# Reshaping a nanobody against a minor capsid protein

The target is a minor capsid protein from Oscillospiraceae, or possibly one domain of it.

Target sequence: MTNLQYKNHTFQPNPRRISVSYVQNIAAHLLPAYGTLSQPLGPRCRVVRCEGEVFDTSNADTAAAKLRAIAALCDDSASGMLYLPTGQQFEAVVSRFSYTAQGDGRILSYAVEFTETERKGVQEE

Starting nanobody: QVQLQESGGGLVQPGGSLRLSCAASGTSLKSKAMGWYRQAPGKERELVASILGGGNTDYAESVEGRFTISRDNVKNTLYLQMNSLKPEDTAMYYCRDLLSDSWGQGTQVTVSS

The site combines a target loop, Asn8 to Pro13, with a helical stretch where Ala65, Ala69 and Ile70 lie among positively charged Lys66 and Arg68. The binder meets it with framework residues and its three variable loops, CDR1, CDR2 and CDR3. Numbering is sequential along each chain, without an antibody scheme.

Every structure and binding effect here, however plausible, is computed rather than measured. Each candidate applies its swaps to the best design so far.

## S31N

Binder Ser31, in CDR1, grazes target His9. Does S31N strengthen binding?

Result: Yes, predicted binding strengthens, and the swap stays. Asn31 makes the same faint contact, so the contacts leave the gain unexplained.

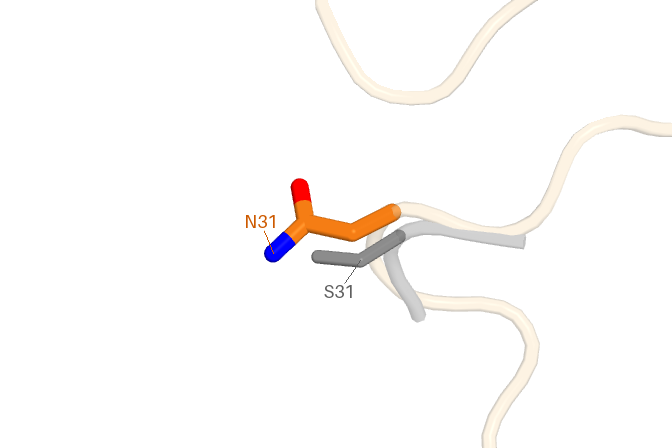
S31N, with no target residue near enough to draw; close-ups show old side chains in gray, new ones in orange and target residues in blue. These views use one predicted model apiece and draw its polar contacts as dashes; only those that persist from model to model count as bonds in the text.

## K32L

In CDR1, Lys32 rests against target Asn8 and hydrogen-bonds to its backbone. Which way does K32L shift affinity?

Result: Sharply downward, by prediction. The candidate has no reliable bound structure. Leucine's side chain cannot make that hydrogen bond, which may matter in this version of the binder.

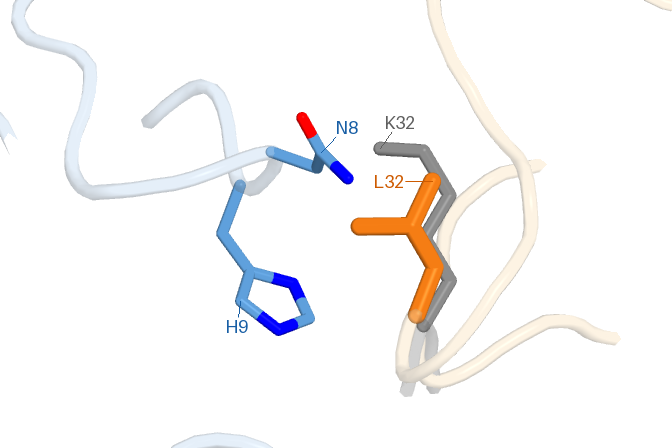
K32L beside target Asn8 and His9.

## K32A

Alanine trims the same lysine, the partner of target Asn8, to a methyl group. Does K32A give better affinity?

Result: No, predicted affinity is far poorer, and the binder's placement is uncertain. Alanine probably sacrifices both the bond and the packing, so Lys32 stays.

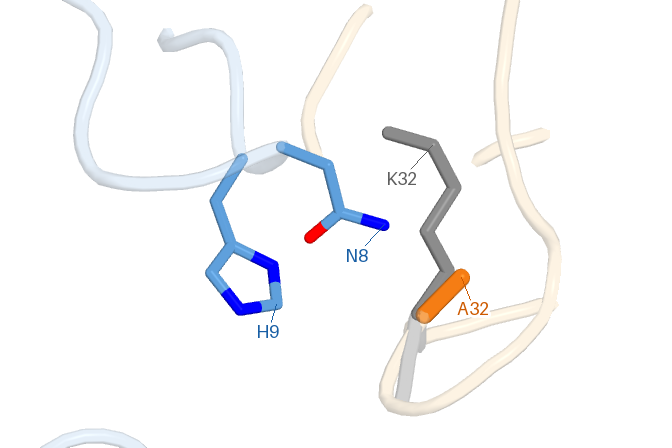
K32A, overlaid on the earlier pose, near target Asn8 and His9.

## S50D, L98R and D101K

Ser50 in CDR2 brushes target Arg68. In CDR3, Leu98 grazes target Ala65 and Lys66, while Asp101 makes a backbone hydrogen bond to target Gln12. Which binds more tightly, this candidate or the best design so far?

Result: The best design so far, by a wide predicted margin. No dependable complex emerges. Two new positive charges near target Lys66 could be repelled.

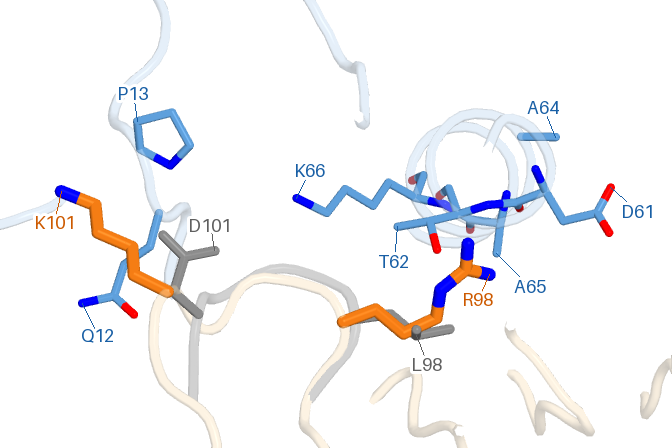
L98R and D101K on the earlier pose, near target Gln12, Ala65 and Lys66.

## L98R

Here only Leu98 changes, where it lightly meets target Ala65 and Lys66. Is L98R a gain, a loss or neutral?

Result: A large predicted loss, with no settled binding position. This swap alone could account for the previous outcome. Long, charged arginine probably fits poorly against an alanine flanked by lysine.

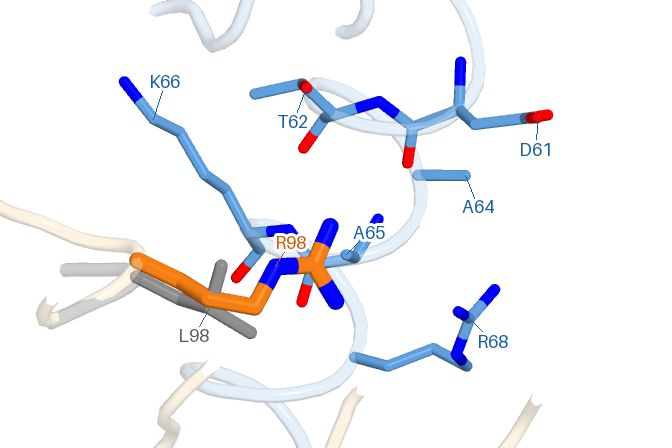
L98R on the earlier pose, near target Ala65, Lys66 and Arg68.

## N31D, L98M and D101S

Binder Asn31 skims target His9, Leu98 skims the target helix, and Asp101 bonds through backbone to target Gln12. Should we worry about swapping all three?

Result: Yes, binding is predicted to worsen greatly. With no trustworthy structure and several simultaneous changes, the blame cannot be assigned.

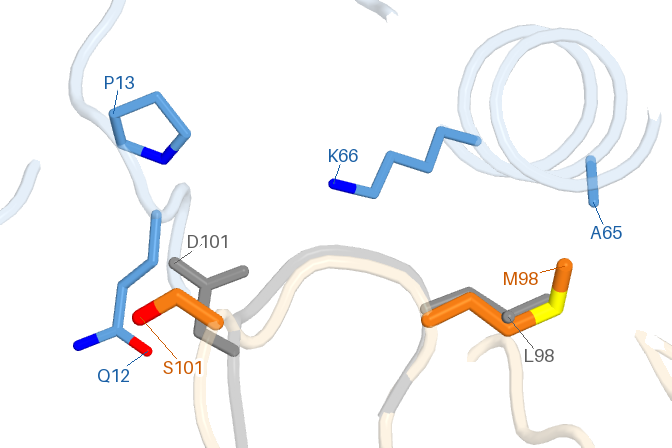
L98M and D101S on the earlier pose, near target Gln12, Pro13, Ala65 and Lys66.

## K30N and L52Q

Lys30 in CDR1 makes a backbone hydrogen bond to target Asn8, and Leu52 in CDR2 leans on target Arg68 and Ala69. Do these swaps strengthen binding?

Result: No, modelled binding is much weaker, and the binder cannot be placed reliably. Polar glutamine may spoil a hydrophobic contact, though K30N could contribute.

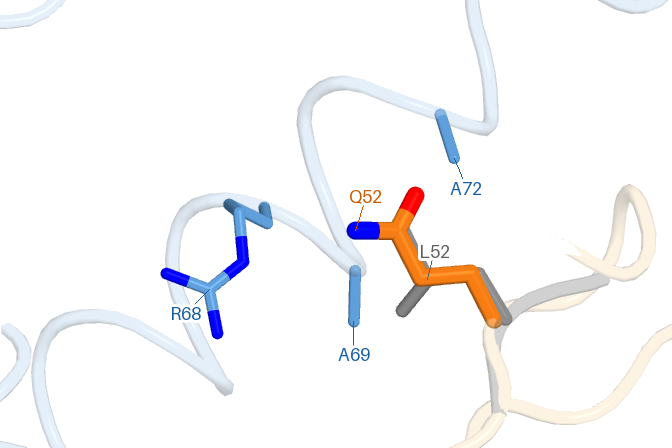
L52Q on the earlier pose, near target Arg68, Ala69 and Ala72.

## R96K and S100I

In CDR3, Arg96 lies near the similarly positive target Lys66, and Ser100 brushes target Thr10 and Gln12. Which way does this pair move affinity?

Result: Steeply downward, by prediction, with no clear bound arrangement. Lysine keeps the positive charge, so it probably relieves no repulsion, but the cause of the drop is unresolved.

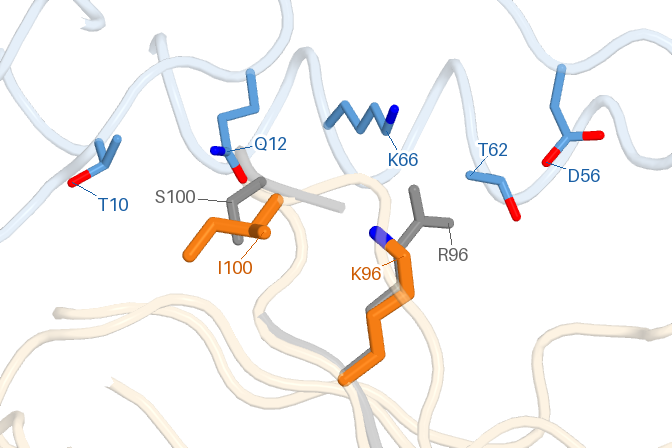
R96K and S100I on the earlier pose, near target Thr10, Gln12 and Lys66.

## A33S and N56R

Ala33 in CDR1 sits against target Ala69, while Asn56 in CDR2 has no lasting target contact. Do these swaps give better affinity?

Result: Yes, predicted affinity improves, and both carry forward. Ser33, still small, keeps the contact, and Arg56 finds no steady partner. The contacts do not reveal which swap helps.

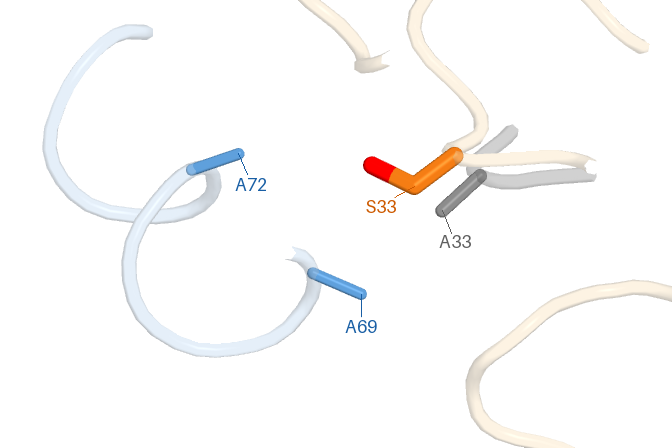
A33S beside target Ala69 and Ala72.

## K32N

Binder Lys32 still lies along target Asn8 and bonds to its backbone. Which binds more tightly, K32N or the best design so far?

Result: The best design so far is expected to bind much more tightly. Asn32 hydrogen-bonds to target His9 instead, and binder Leu99 trades target Ala69 for Phe11. Backbone bonds from binder Lys30 and Arg45 to target Asn8 and Asn59 disappear, suggesting that the new bond comes with a costly wider shift.

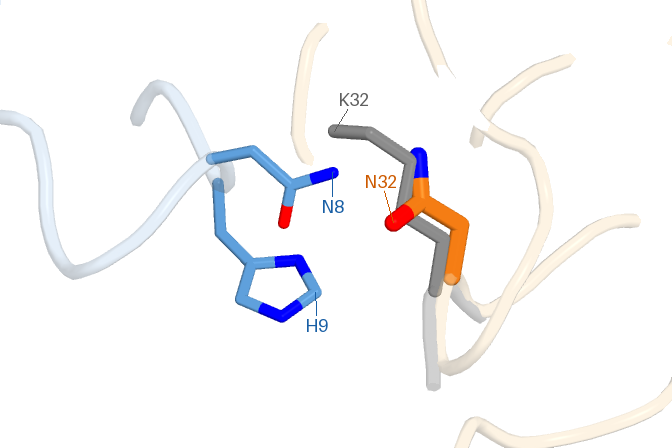
K32N beside target Asn8 and His9.

## D58K

Asp58 in CDR2 just reaches target Arg68, its salt-bridge partner in the starting design. Is D58K a gain, a loss or neutral?

Result: A large computed loss, leaving the complex ill-defined. Reversing the charge likely turns attraction to that arginine into repulsion.

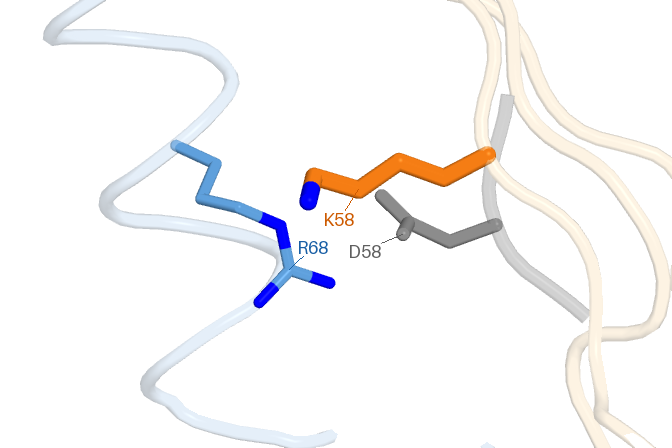
D58K beside target Arg68.

## L98Y

Binder Leu98 now nestles against target Ala65 and Ala69. Is there reason to fear L98Y?

Result: Yes, predicted binding is far worse, and no convincing fit emerges. Tyrosine's ring may be too bulky. Together with the arginine result, this suggests that the alanine patch prefers a moderate, nonpolar side chain.

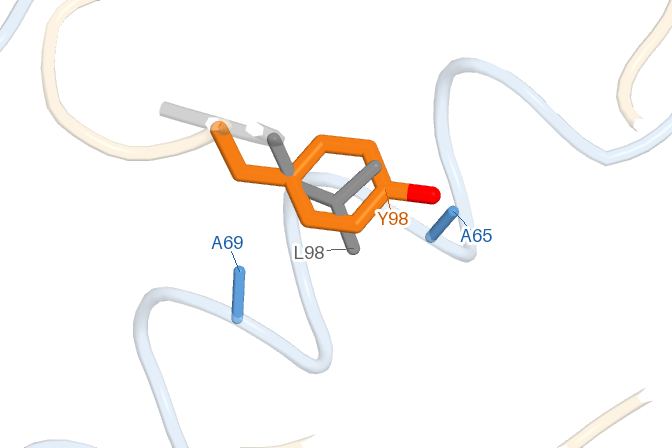
L98Y on the earlier pose, near target Ala65 and Ala69.

## K30N and D101E

Binder Lys30 makes its backbone bond to target Asn8. Binder Asp101 pairs backbone to backbone with target Gln12 and presses against Gln12 and Pro13. Do these swaps strengthen binding?

Result: No, predicted binding weakens. Asn30 keeps its bond, but Glu101 only grazes target Gln12, Pro13 and Lys66. Binder Tyr37, Glu44 and Arg96 gain contacts, while Arg45 and Leu98 lose some. The longer glutamate may disturb the backbone pairing, although it is not tested alone.

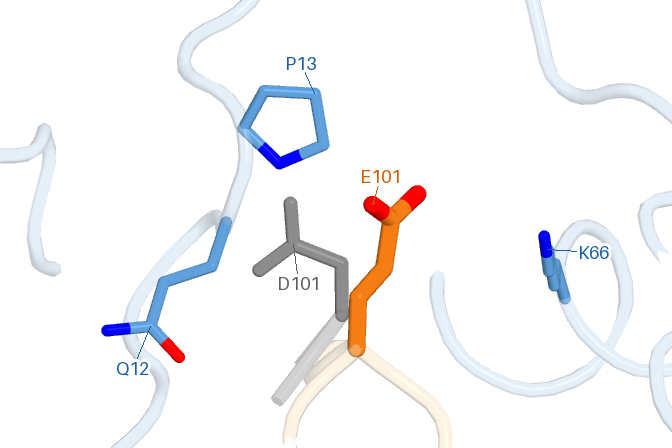
D101E beside target Gln12, Pro13 and Lys66.

## D58N

Binder Asp58, in light contact with target Arg68, becomes a neutral residue of similar shape. Does D58N give better affinity?

Result: No, computed affinity is far poorer, with no dependable placement. Since both neutralizing and reversing it hurt, the negative charge itself probably matters.

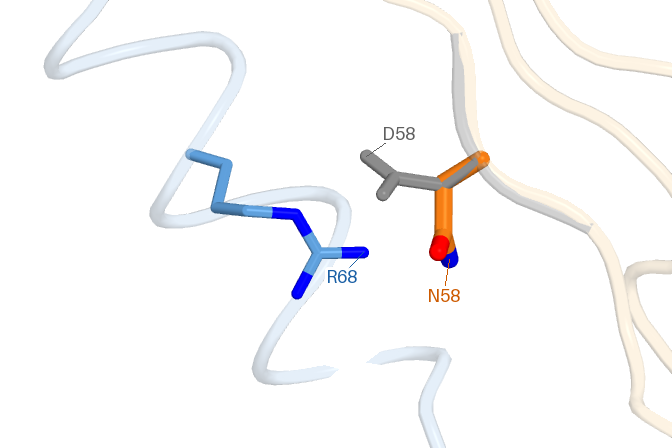
D58N on the earlier pose, near target Arg68.

## S100I

Binder Ser100 now hydrogen-bonds to target Gln12. Which binds more tightly, S100I or the best design so far?

Result: S100I is predicted to bind more tightly and is kept. Ile100 lies against target Thr10 and Gln12, although binder Asp101 loses its packing with the latter. The added surface may outweigh the lost bond. This casts suspicion on R96K in the earlier pairing, though the surrounding design has also changed.

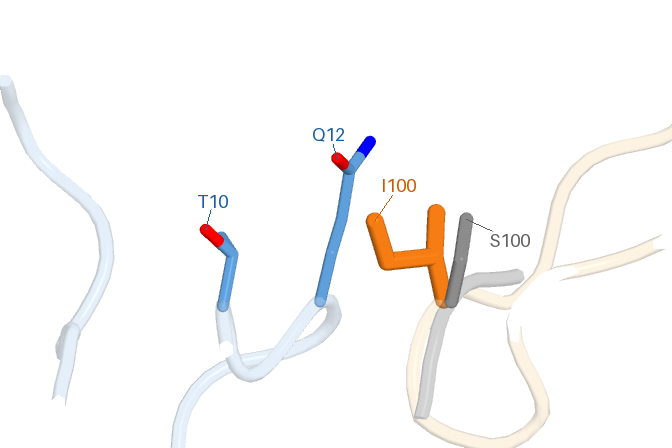
S100I beside target Thr10 and Gln12.

## N31D

Binder Asn31 sits at the fringe of target His9 and Asp76. Is N31D a gain, a loss or neutral?

Result: A large predicted loss, without a reliable complex. The new negative charge may repel target Asp76, since charges interact even where contact is faint.

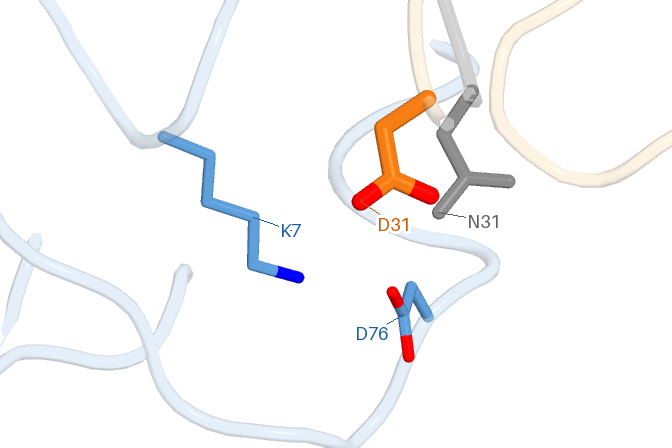
N31D beside target Lys7 and Asp76.

## S28R, L52I and I100L

Ser28 in CDR1 makes a backbone bond to target Asn8. Binder Leu52 rests on target Arg68, and Ile100 on target Thr10 and Gln12. Should these swaps worry us?

Result: Yes, binding is expected to worsen greatly. Arg28 and Leu100 keep the old contacts, but Ile52 moves to target Ala72. Binder Asp101 loses its contact with target Pro13 and its salt bridge to Lys66. Altered side-chain branching may shift the fit, but no swap is isolated.

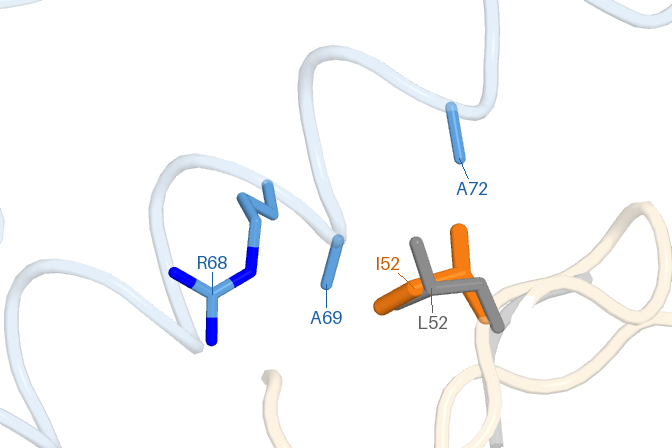
L52I beside target Arg68, Ala69 and Ala72.

## L52R, D58L and L99Y

Binder Leu52 and Asp58 hold target Arg68 by packing and a salt bridge, respectively. In CDR3, Leu99 pairs backbones with target Gln12 and touches Ala69 and Ile70 on the target helix. Do these swaps strengthen binding?

Result: No, predicted binding is far weaker, and the bound geometry is uncertain. Removing an acid and adding a positive charge near target Arg68 is probably costly, and tyrosine may crowd the helix.

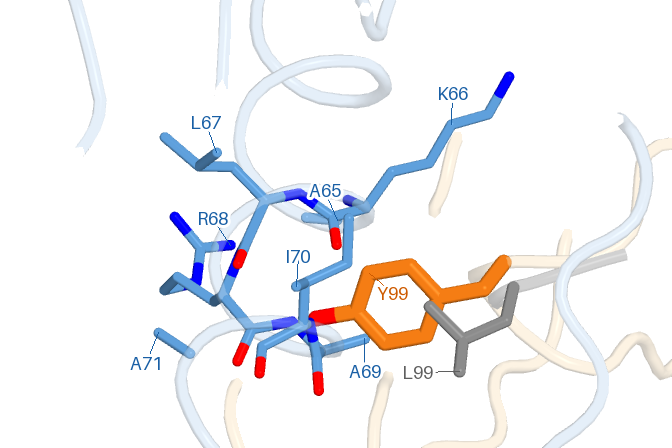
L99Y on the earlier pose, near target Lys66, Ala69 and Ile70.

## L29I, K32L and S50L

In CDR1, Leu29 grazes target Asn8, while Lys32 rests on it and bonds to its backbone. Binder Ser50 has no steady partner. Which way do these swaps shift affinity?

Result: Upward, by prediction, and all three stay. Ile29 still grazes target Asn8, Leu32 lies against target Asn8 and His9, and Leu50 reaches target Arg68. Binder Gln1 gains a hydrogen bond to target Gln12, Arg96 no longer sits close to target Lys66, and Ile100 leaves target Thr10.

K32L alone fares badly in an earlier design, so its effect apparently depends on context. New packing from Leu50 may offset the lost lysine bond, but the credit belongs to the combination.

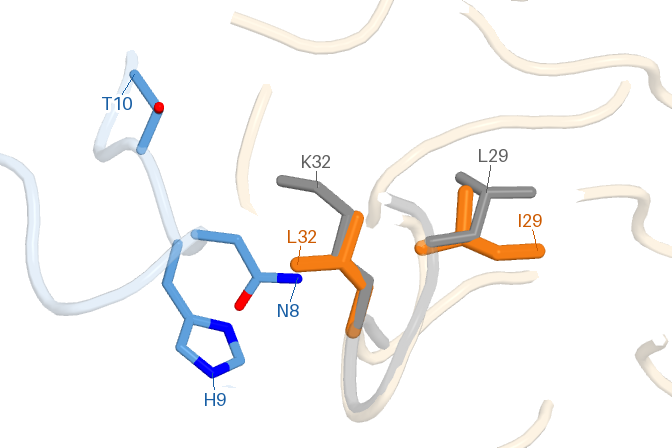
K32L and L29I beside target Asn8, His9 and Thr10.

## The final design

The overall best carries L29I, S31N, K32L, A33S, S50L, N56R and S100I. It is predicted to bind far better than the start, with a confidently modelled interface.

Final sequence: QVQLQESGGGLVQPGGSLRLSCAASGTSIKNLSMGWYRQAPGKERELVALILGGGRTDYAESVEGRFTISRDNVKNTLYLQMNSLKPEDTAMYYCRDLLIDSWGQGTQVTVSS

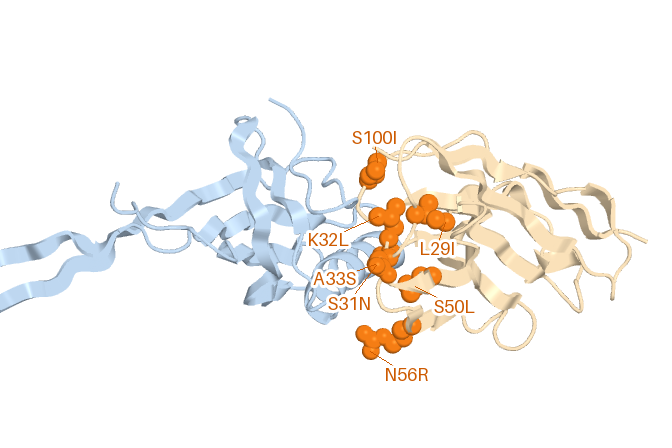
The final complex, with the target pale blue, the binder pale orange and changed side chains as orange spheres.

## What this target wants

Along the target loop, the predictions favor backbone hydrogen bonds: binder positions 28 and 30 with target Asn8, and 99 and 101 with target Gln12. Isoleucine suits binder position 100, and aspartate at 101 adds a salt bridge to target Lys66.

On the helix, they favor binder leucines at 98 and 99 covering target Ala65, Ala69 and Ile70, with a small residue at 33. Target Arg68 appears best served by binder Asp58 for its charge and leucines at 50 and 52 for packing.

The predictions argue against arginine or tyrosine at binder position 98, aspartate in place of Asn31, and losing the acid at 58. Every lone replacement of binder Lys32 fares badly, and leucine succeeds there only alongside other swaps.